# Mutating a minibinder against a DUF2493 protein

The target is a DUF2493 domain-containing protein from a marine sediment metagenome.

Target sequence: MKVGFTGTRQGMTDVQCARLELALKELGATEFHHGDCIGADFQAALIVQGMEGIKIVCHPPENPKFRANVPLRPGDTIFPTRHYIERNHDIVDACEHLLVAPLYNAETQRSGTWATYRYAVSRKLPITIIKR

Starting binder sequence: QLVTKASLLAFARLMVKEMLKTVGPPDDDANPDDDDPDGKLSKEDEERREKLRQQFQEFLEMFEEQKKAQ

Folding the sequences together gives this model.
Amino acid sequence: MKVGFTGTRQGMTDVQCARLELALKELGATEFHHGDCIGADFQAALIVQGMEGIKIVCHPPENPKFRANVPLRPGDTIFPTRHYIERNHDIVDACEHLLVAPLYNAETQRSGTWATYRYAVSRKLPITIIKR
Amino acid sequence: QLVTKASLLAFARLMVKEMLKTVGPPDDDANPDDDDPDGKLSKEDEERREKLRQQFQEFLEMFEEQKKAQ
């Protein structure tokens, strides 16, 4: 299963990290798509690197201030940089399921994480919320 | 040195804190396109990010080598 990820720049809690790993196992993930952003994207990519059998696909943002630059392994891939919002849409459009790791469990309007969630809803993509 | 999954996650948490220092206080509604669309870092911030990335890459390499030895 191709699984996409979006999460808060403030990073995940230890509980969210554990829940993310469990969700990836339950979904049978074979690809993991992330935004290479500081915070949750960085942590999530690291968790996946510690798992077996999951290819990482990196969708980096144009703004280097927010880019984590997660090291690539052999077999991982990276797309050209794109504008932050367009990159989030690319992740949703490339995947069969979206994992969302928010700062707040309730949806907010001024959140890039929740904006990606709303785009996935509009695309009728299955979603799992990694509750904080 | 033994690199555990827990120590790797702790290192990742430290790196998140350090990277957030270069973008200012955390804000869950921040859109990076609104804040600095050209995305330029100061020379000092670029150097600090590169040092952290190298330390993290070294830590990851140790973890992967340790995993192969098991």

All structures and binding outcomes here are computed predictions, not laboratory measurements.

## L20->A, P32->L, F63->H

Problem: In the binder, L20 (helix 1) rests against target R9 and Q10, P32 (loop) meets target F66 and Y84, and F63 (helix 2) has no consistent partner. Is this variant likely to gain or lose affinity?

Solution: Likely to lose affinity. No reliable bound arrangement emerges, so new contacts are unknown. Shortening L20 may cost packing, but the mutations' effects cannot be separated.

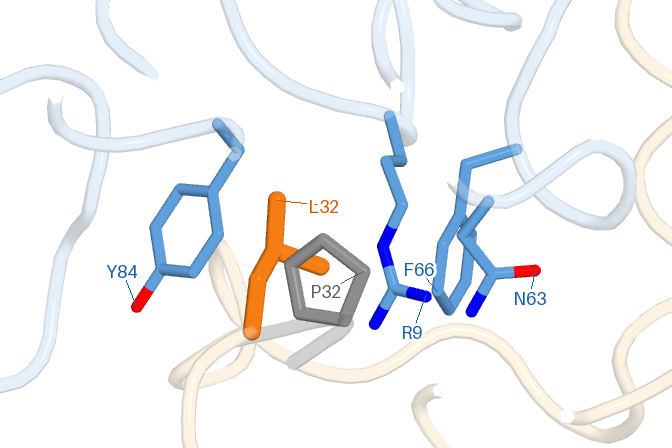
P32->L, with the old side chain gray, the new one orange, and target R9, N63, F66 and Y84 blue. In every panel, a dashed line is a polar contact in that particular model; the text goes by what most predictions agree on, which may be fewer bonds.

## A12->P, N31->M, P32->A

Problem: A12 in helix 1 contacts target F42. In the loop, N31 grazes target Y84 and I85, and P32 meets target F66 and Y84. Are these mutations likely to make the binder stickier?

Solution: No, likely much less sticky, and its placement is uncertain. Proline lacks the backbone hydrogen that a helix needs, so P12 may distort helix 1.

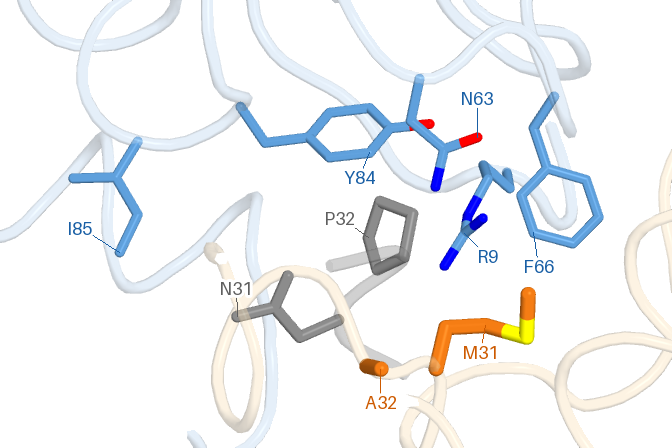
N31->M and P32->A beside target F66, Y84 and I85.

## V23->M, D33->H, R49->Y

Problem: V23 in helix 1 nestles against target I38, K65 and F66. Loop D33 hydrogen-bonds to target H83, and R49 in helix 2 to the backbone of target P64, K65 and R67. Characterise the binding outcome.

Solution: Impaired binding is predicted, without a dependable pose. Tyrosine probably cannot reproduce arginine's spread of hydrogen bonds, and methionine may crowd the valine site.

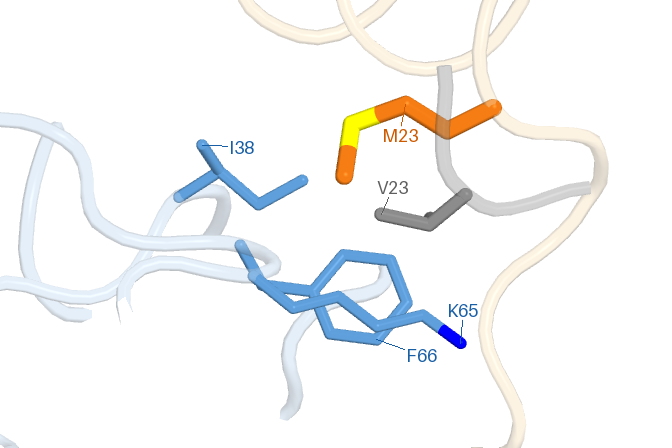
V23->M beside target I38, K65 and F66.

## K5->F, M15->I, P32->G

Problem: In helix 1, K5 forms a salt bridge with target E21 and M15 contacts target F42. Loop P32 meets target F66 and Y84. Assess whether affinity is likely to rise or fall.

Solution: Likely neither, and the parent sequence stays. The pose shifts: F5 lies against target I47 and G50, I15 retains target F42, G32 merely brushes target R110, and binder L9 reaches target L46. New hydrophobic packing may offset the lost salt bridge and proline contacts.

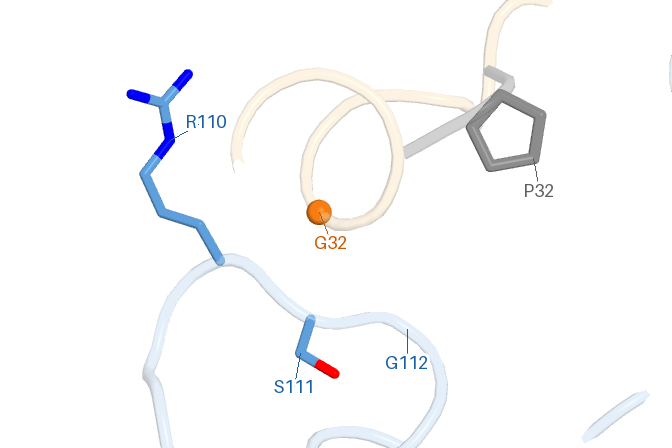
P32->G near target R110, S111 and G112, with the old binder laid onto the new pose.

## K5->W, V16->A, G39->L

Problem: In helix 1, K5 pairs with target E21, and V16 contacts target G39 and Q43. The binder's own G39, in the loop, skims target N63, P64 and K65. Is this variant likely to be stickier?

Solution: Yes, likely stickier, and it becomes the parent sequence. W5 hydrogen-bonds to target E21 and lies across target E21, I47, G50 and M51. A16 retains target Q43, while L39 only grazes target K65.

Elsewhere, binder A12 trades target F42 for L46, and binder L60 and F63 reach target Q49 and G50, respectively. Binder D36 and L41 lose their contacts with target K65. Tryptophan plausibly suits its site by combining a broad nonpolar face with a hydrogen-bond donor, which phenylalanine lacks, though no variant isolates it.

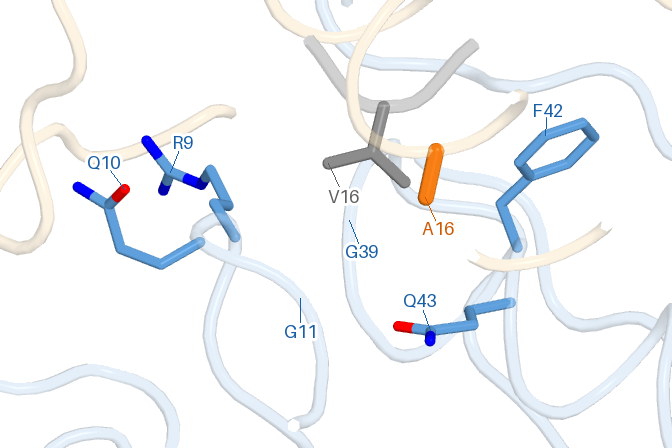
V16->A beside target G39, F42 and Q43.

## A16->K, D28->Y, R53->A

Problem: A16 sits against target Q43, and loop D28 brushes target residues including T8, Q10 and R110. R53 in helix 2 hydrogen-bonds to the backbone of target A68 and N69 and leans on target P71. What is the binding outcome?

Solution: Greatly impaired binding is predicted, with no trustworthy pose. Lysine may be too long for position 16, and alanine cannot make R53's side-chain hydrogen bonds.

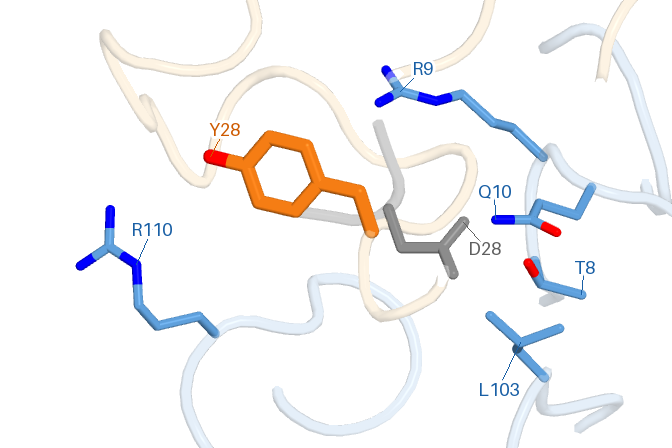
D28->Y beside target T8, Q10, L103 and R110.

## R13->K, D29->L, K67->R

Problem: Binder R13 (helix 1), D29 (loop) and K67 (helix 2) form salt bridges with target D14, R110 and E52, respectively. Is this variant likely to gain or lose affinity?

Solution: Likely to lose a great deal, and the complex is unresolved. Only D29->L removes a charge, making it the leading suspect, although the conservative swaps also alter geometry.

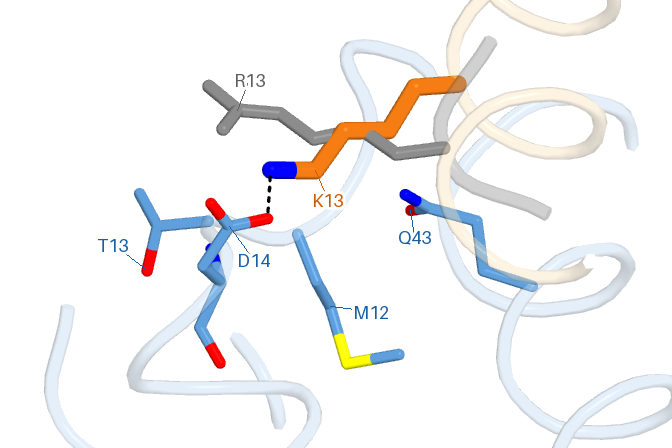
R13->K beside target M12, T13, D14 and Q43.

## R13->I, D28->L, L39->N

Problem: R13 pairs with target D14. In the loop, D28 lightly contacts the target around Q10 and R110, and L39 skims target K65. Are these mutations likely to make the binder stickier?

Solution: No, likely far less sticky. Putting greasy side chains beside charged target residues may be costly, but without a settled pose, contacts cannot confirm this.

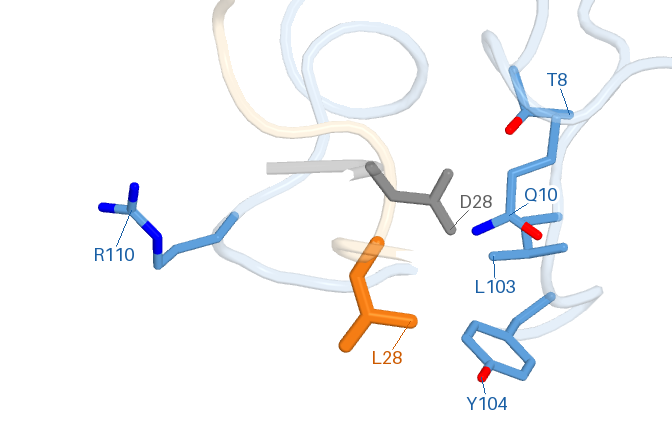
D28->L beside target Q10, L103, Y104 and R110.

## P32->F, D33->N, L39->R

Problem: In the loop, P32 contacts target R9, F66 and Y84, and its backbone hydrogen-bonds to target N63. D33 meets target H83 and hydrogen-bonds to the backbone of target Y84. L39 skims target K65. Characterise the binding outcome.

Solution: Binding is expected to weaken, and the arrangement is uncertain. Bulky F32 may reshape the loop, and R39 could repel target K65.

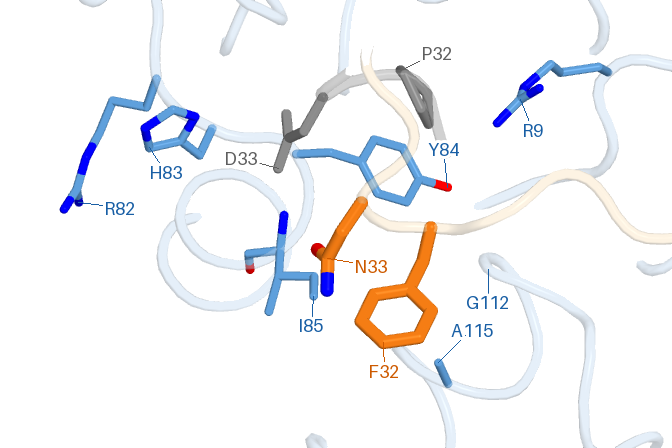
P32->F and D33->N near target R9, H83 and Y84, with the variant laid onto the earlier pose.

## L20->V, P26->L, A30->L

Problem: L20 now only grazes target R9, Q10 and I38. In the loop, P26 contacts target Q10, and A30's backbone hydrogen-bonds to target R9. Is affinity likely to rise or fall?

Solution: Likely to fall. V20 remains in marginal contact, L26 lies against target R9, and L30 keeps the backbone bond while reaching target R110. These contacts do not explain the decline.

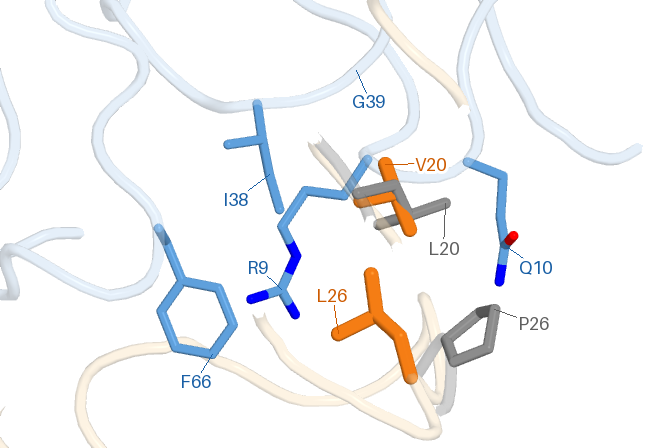
L20->V and P26->L beside target R9, Q10 and I38.

## A12->T, R13->S, P26->S

Problem: A12 rests on target L46, R13 pairs with target D14, and P26 contacts target Q10. Is this variant likely to be stickier?

Solution: No, likely about unchanged, so the parent sequence stays. T12 contacts target Q43 and L46, and S13 hydrogen-bonds to target Q43. S26 has no lasting partner, but binder L20 settles against target Q10. The salt bridge to target D14 appears replaceable, so its loss alone may not explain the earlier R13 variants.

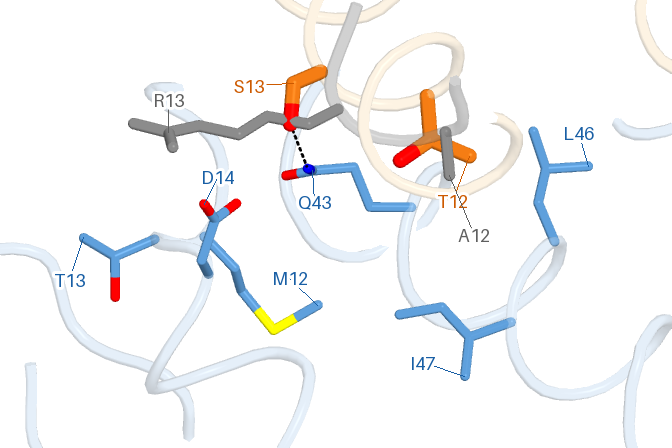
R13->S and A12->T beside target D14, Q43 and L46.

## D27->G, D29->L, F56->M

Problem: In the loop, D27's backbone hydrogen-bonds to target R9, and D29 pairs with target R110. F56 in helix 2 lies against target L46. What is the binding outcome?

Solution: Severely impaired binding is predicted, with no reliable placement. D29->L again accompanies a large loss, although glycine may also loosen the loop and methionine gives up an aromatic face.

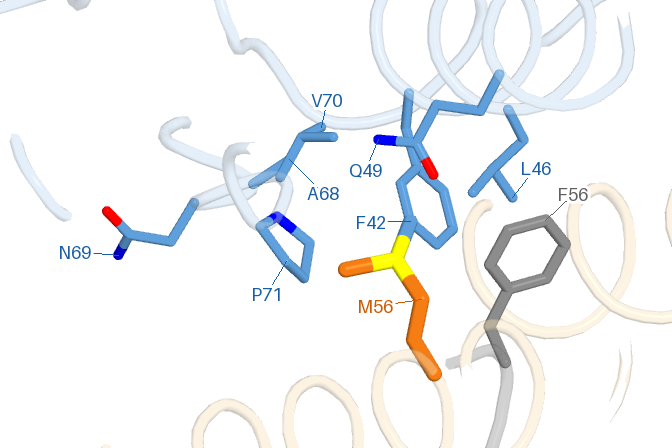
F56->M beside target F42, L46, Q49 and P71.

## R13->E, A16->D, D29->E

Problem: Binder R13 and D29 form salt bridges with target D14 and R110, respectively, and A16 meets target Q43. Is this variant likely to gain or lose affinity?

Solution: Likely to lose heavily, and no clear pose emerges. E13 may repel target D14, while D16 may bury a charge where small nonpolar residues fit. Even E29, though still acidic, could be too long.

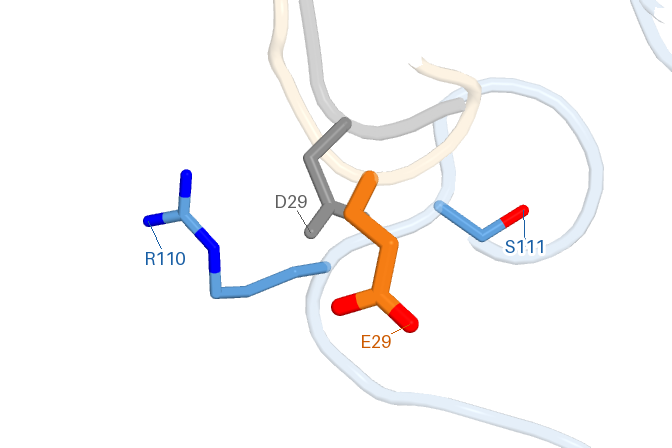
D29->E beside target R110 and S111.

## R13->M, L39->F, F56->P

Problem: R13 pairs with target D14, L39 skims target K65, and F56 contacts target L46. Are these mutations likely to make the binder stickier?

Solution: No, likely far less sticky, with its contacts undetermined. Proline probably disrupts helix 2 while removing the ring that meets target L46.

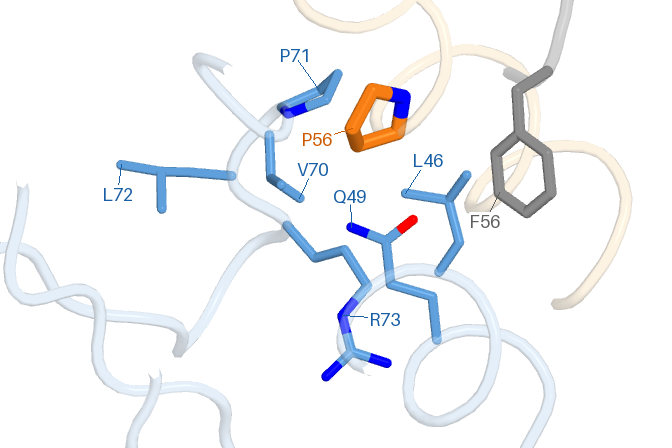
F56->P near target L46, Q49 and P71, with the variant laid onto the earlier pose.

## L9->V, V23->T, L60->R

Problem: In helix 1, L9 contacts target I47, and V23 contacts target I38 and K65. L60 in helix 2 meets target Q49. Characterise the binding outcome.

Solution: Impaired binding is expected, and the pose is in doubt. Each mutation shrinks a nonpolar side chain or makes it polar, which may erode the helices' packing against the target.

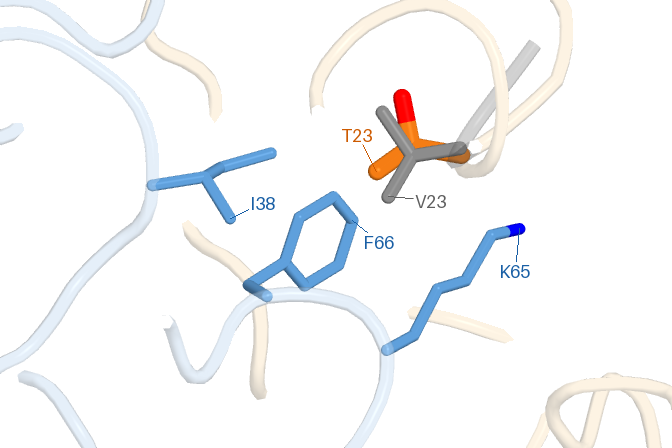
V23->T beside target I38, K65 and F66.

## A30->D, D33->A, F56->W

Problem: A30's backbone hydrogen-bonds to target R9. D33 contacts target H83 and Y84, bonding to the latter's backbone, and F56 rests on target L46. Is this variant likely to gain or lose affinity?

Solution: Likely to gain greatly, and all three mutations are kept. D30 forms a salt bridge with target R9 and contacts target G112. W56 retains target L46 and adds a hydrogen bond to target Q49. A33 makes no stable contact. Binder D29 reaches target T8, while binder P32 lets go of target N63 and F66.

Pairing an acid with arginine and giving the aromatic ring a donor plausibly outweigh the lost loop contacts, but the credit belongs to the set.

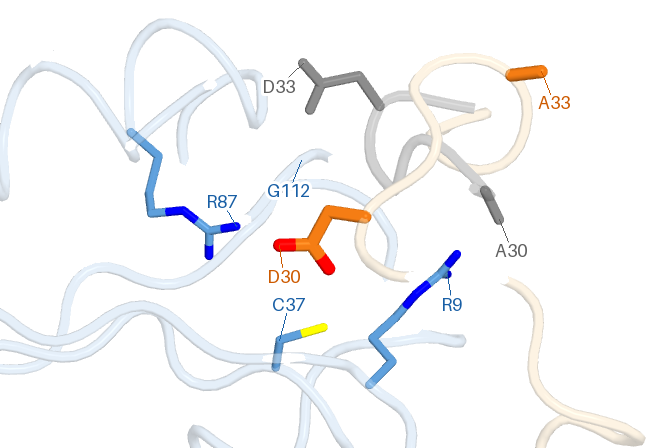
A30->D and D33->A near target R9, R87 and G112, with the old binder laid onto the new pose.

## The resulting design

The best design carries K5->W, V16->A, A30->D, D33->A, G39->L and F56->W. It is predicted to bind far better than the starting binder, with a confidently modelled interface.

Final sequence: QLVTWASLLAFARLMAKEMLKTVGPPDDDDNPADDDPDLKLSKEDEERREKLRQQWQEFLEMFEEQKKAQ

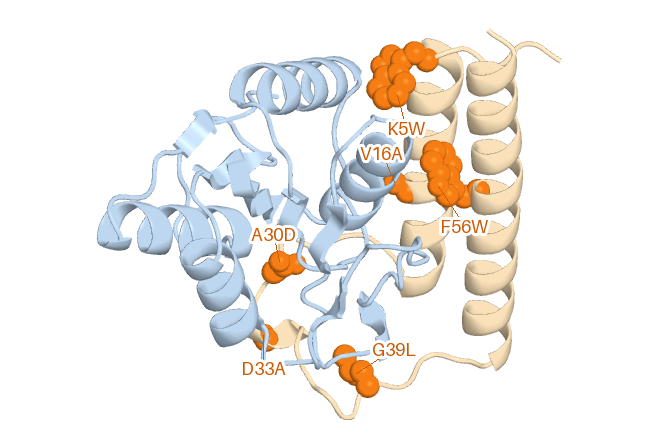
The whole final complex, with the target pale blue, the binder pale orange and the changed side chains as orange spheres.

## What this target wants

The predictions favor nonpolar helix faces against target I38, F42, L46 and I47, supplied by binder L9, A12, M15, M19, L20 and V23. They also favor tryptophan at binder positions 5 and 56, where it both packs and hydrogen-bonds, to target E21 and Q49 respectively, and a small uncharged residue at 16.

In the loop, they favor aspartates: binder D30 and D34 pair with target R9, and D29 hydrogen-bonds to target T8 and T113. In helix 2, binder R49 and R53 grip the target backbone between P64 and A68, and K67 pairs with target E52. Binder R13 and D33 appear replaceable in some combinations.

Because the mutations come in groups, the warnings are inferences. The predictions disfavor proline within either helix, charge at position 16, replacing D29 or the backbone-binding arginines, and making positions 23 and 60 polar.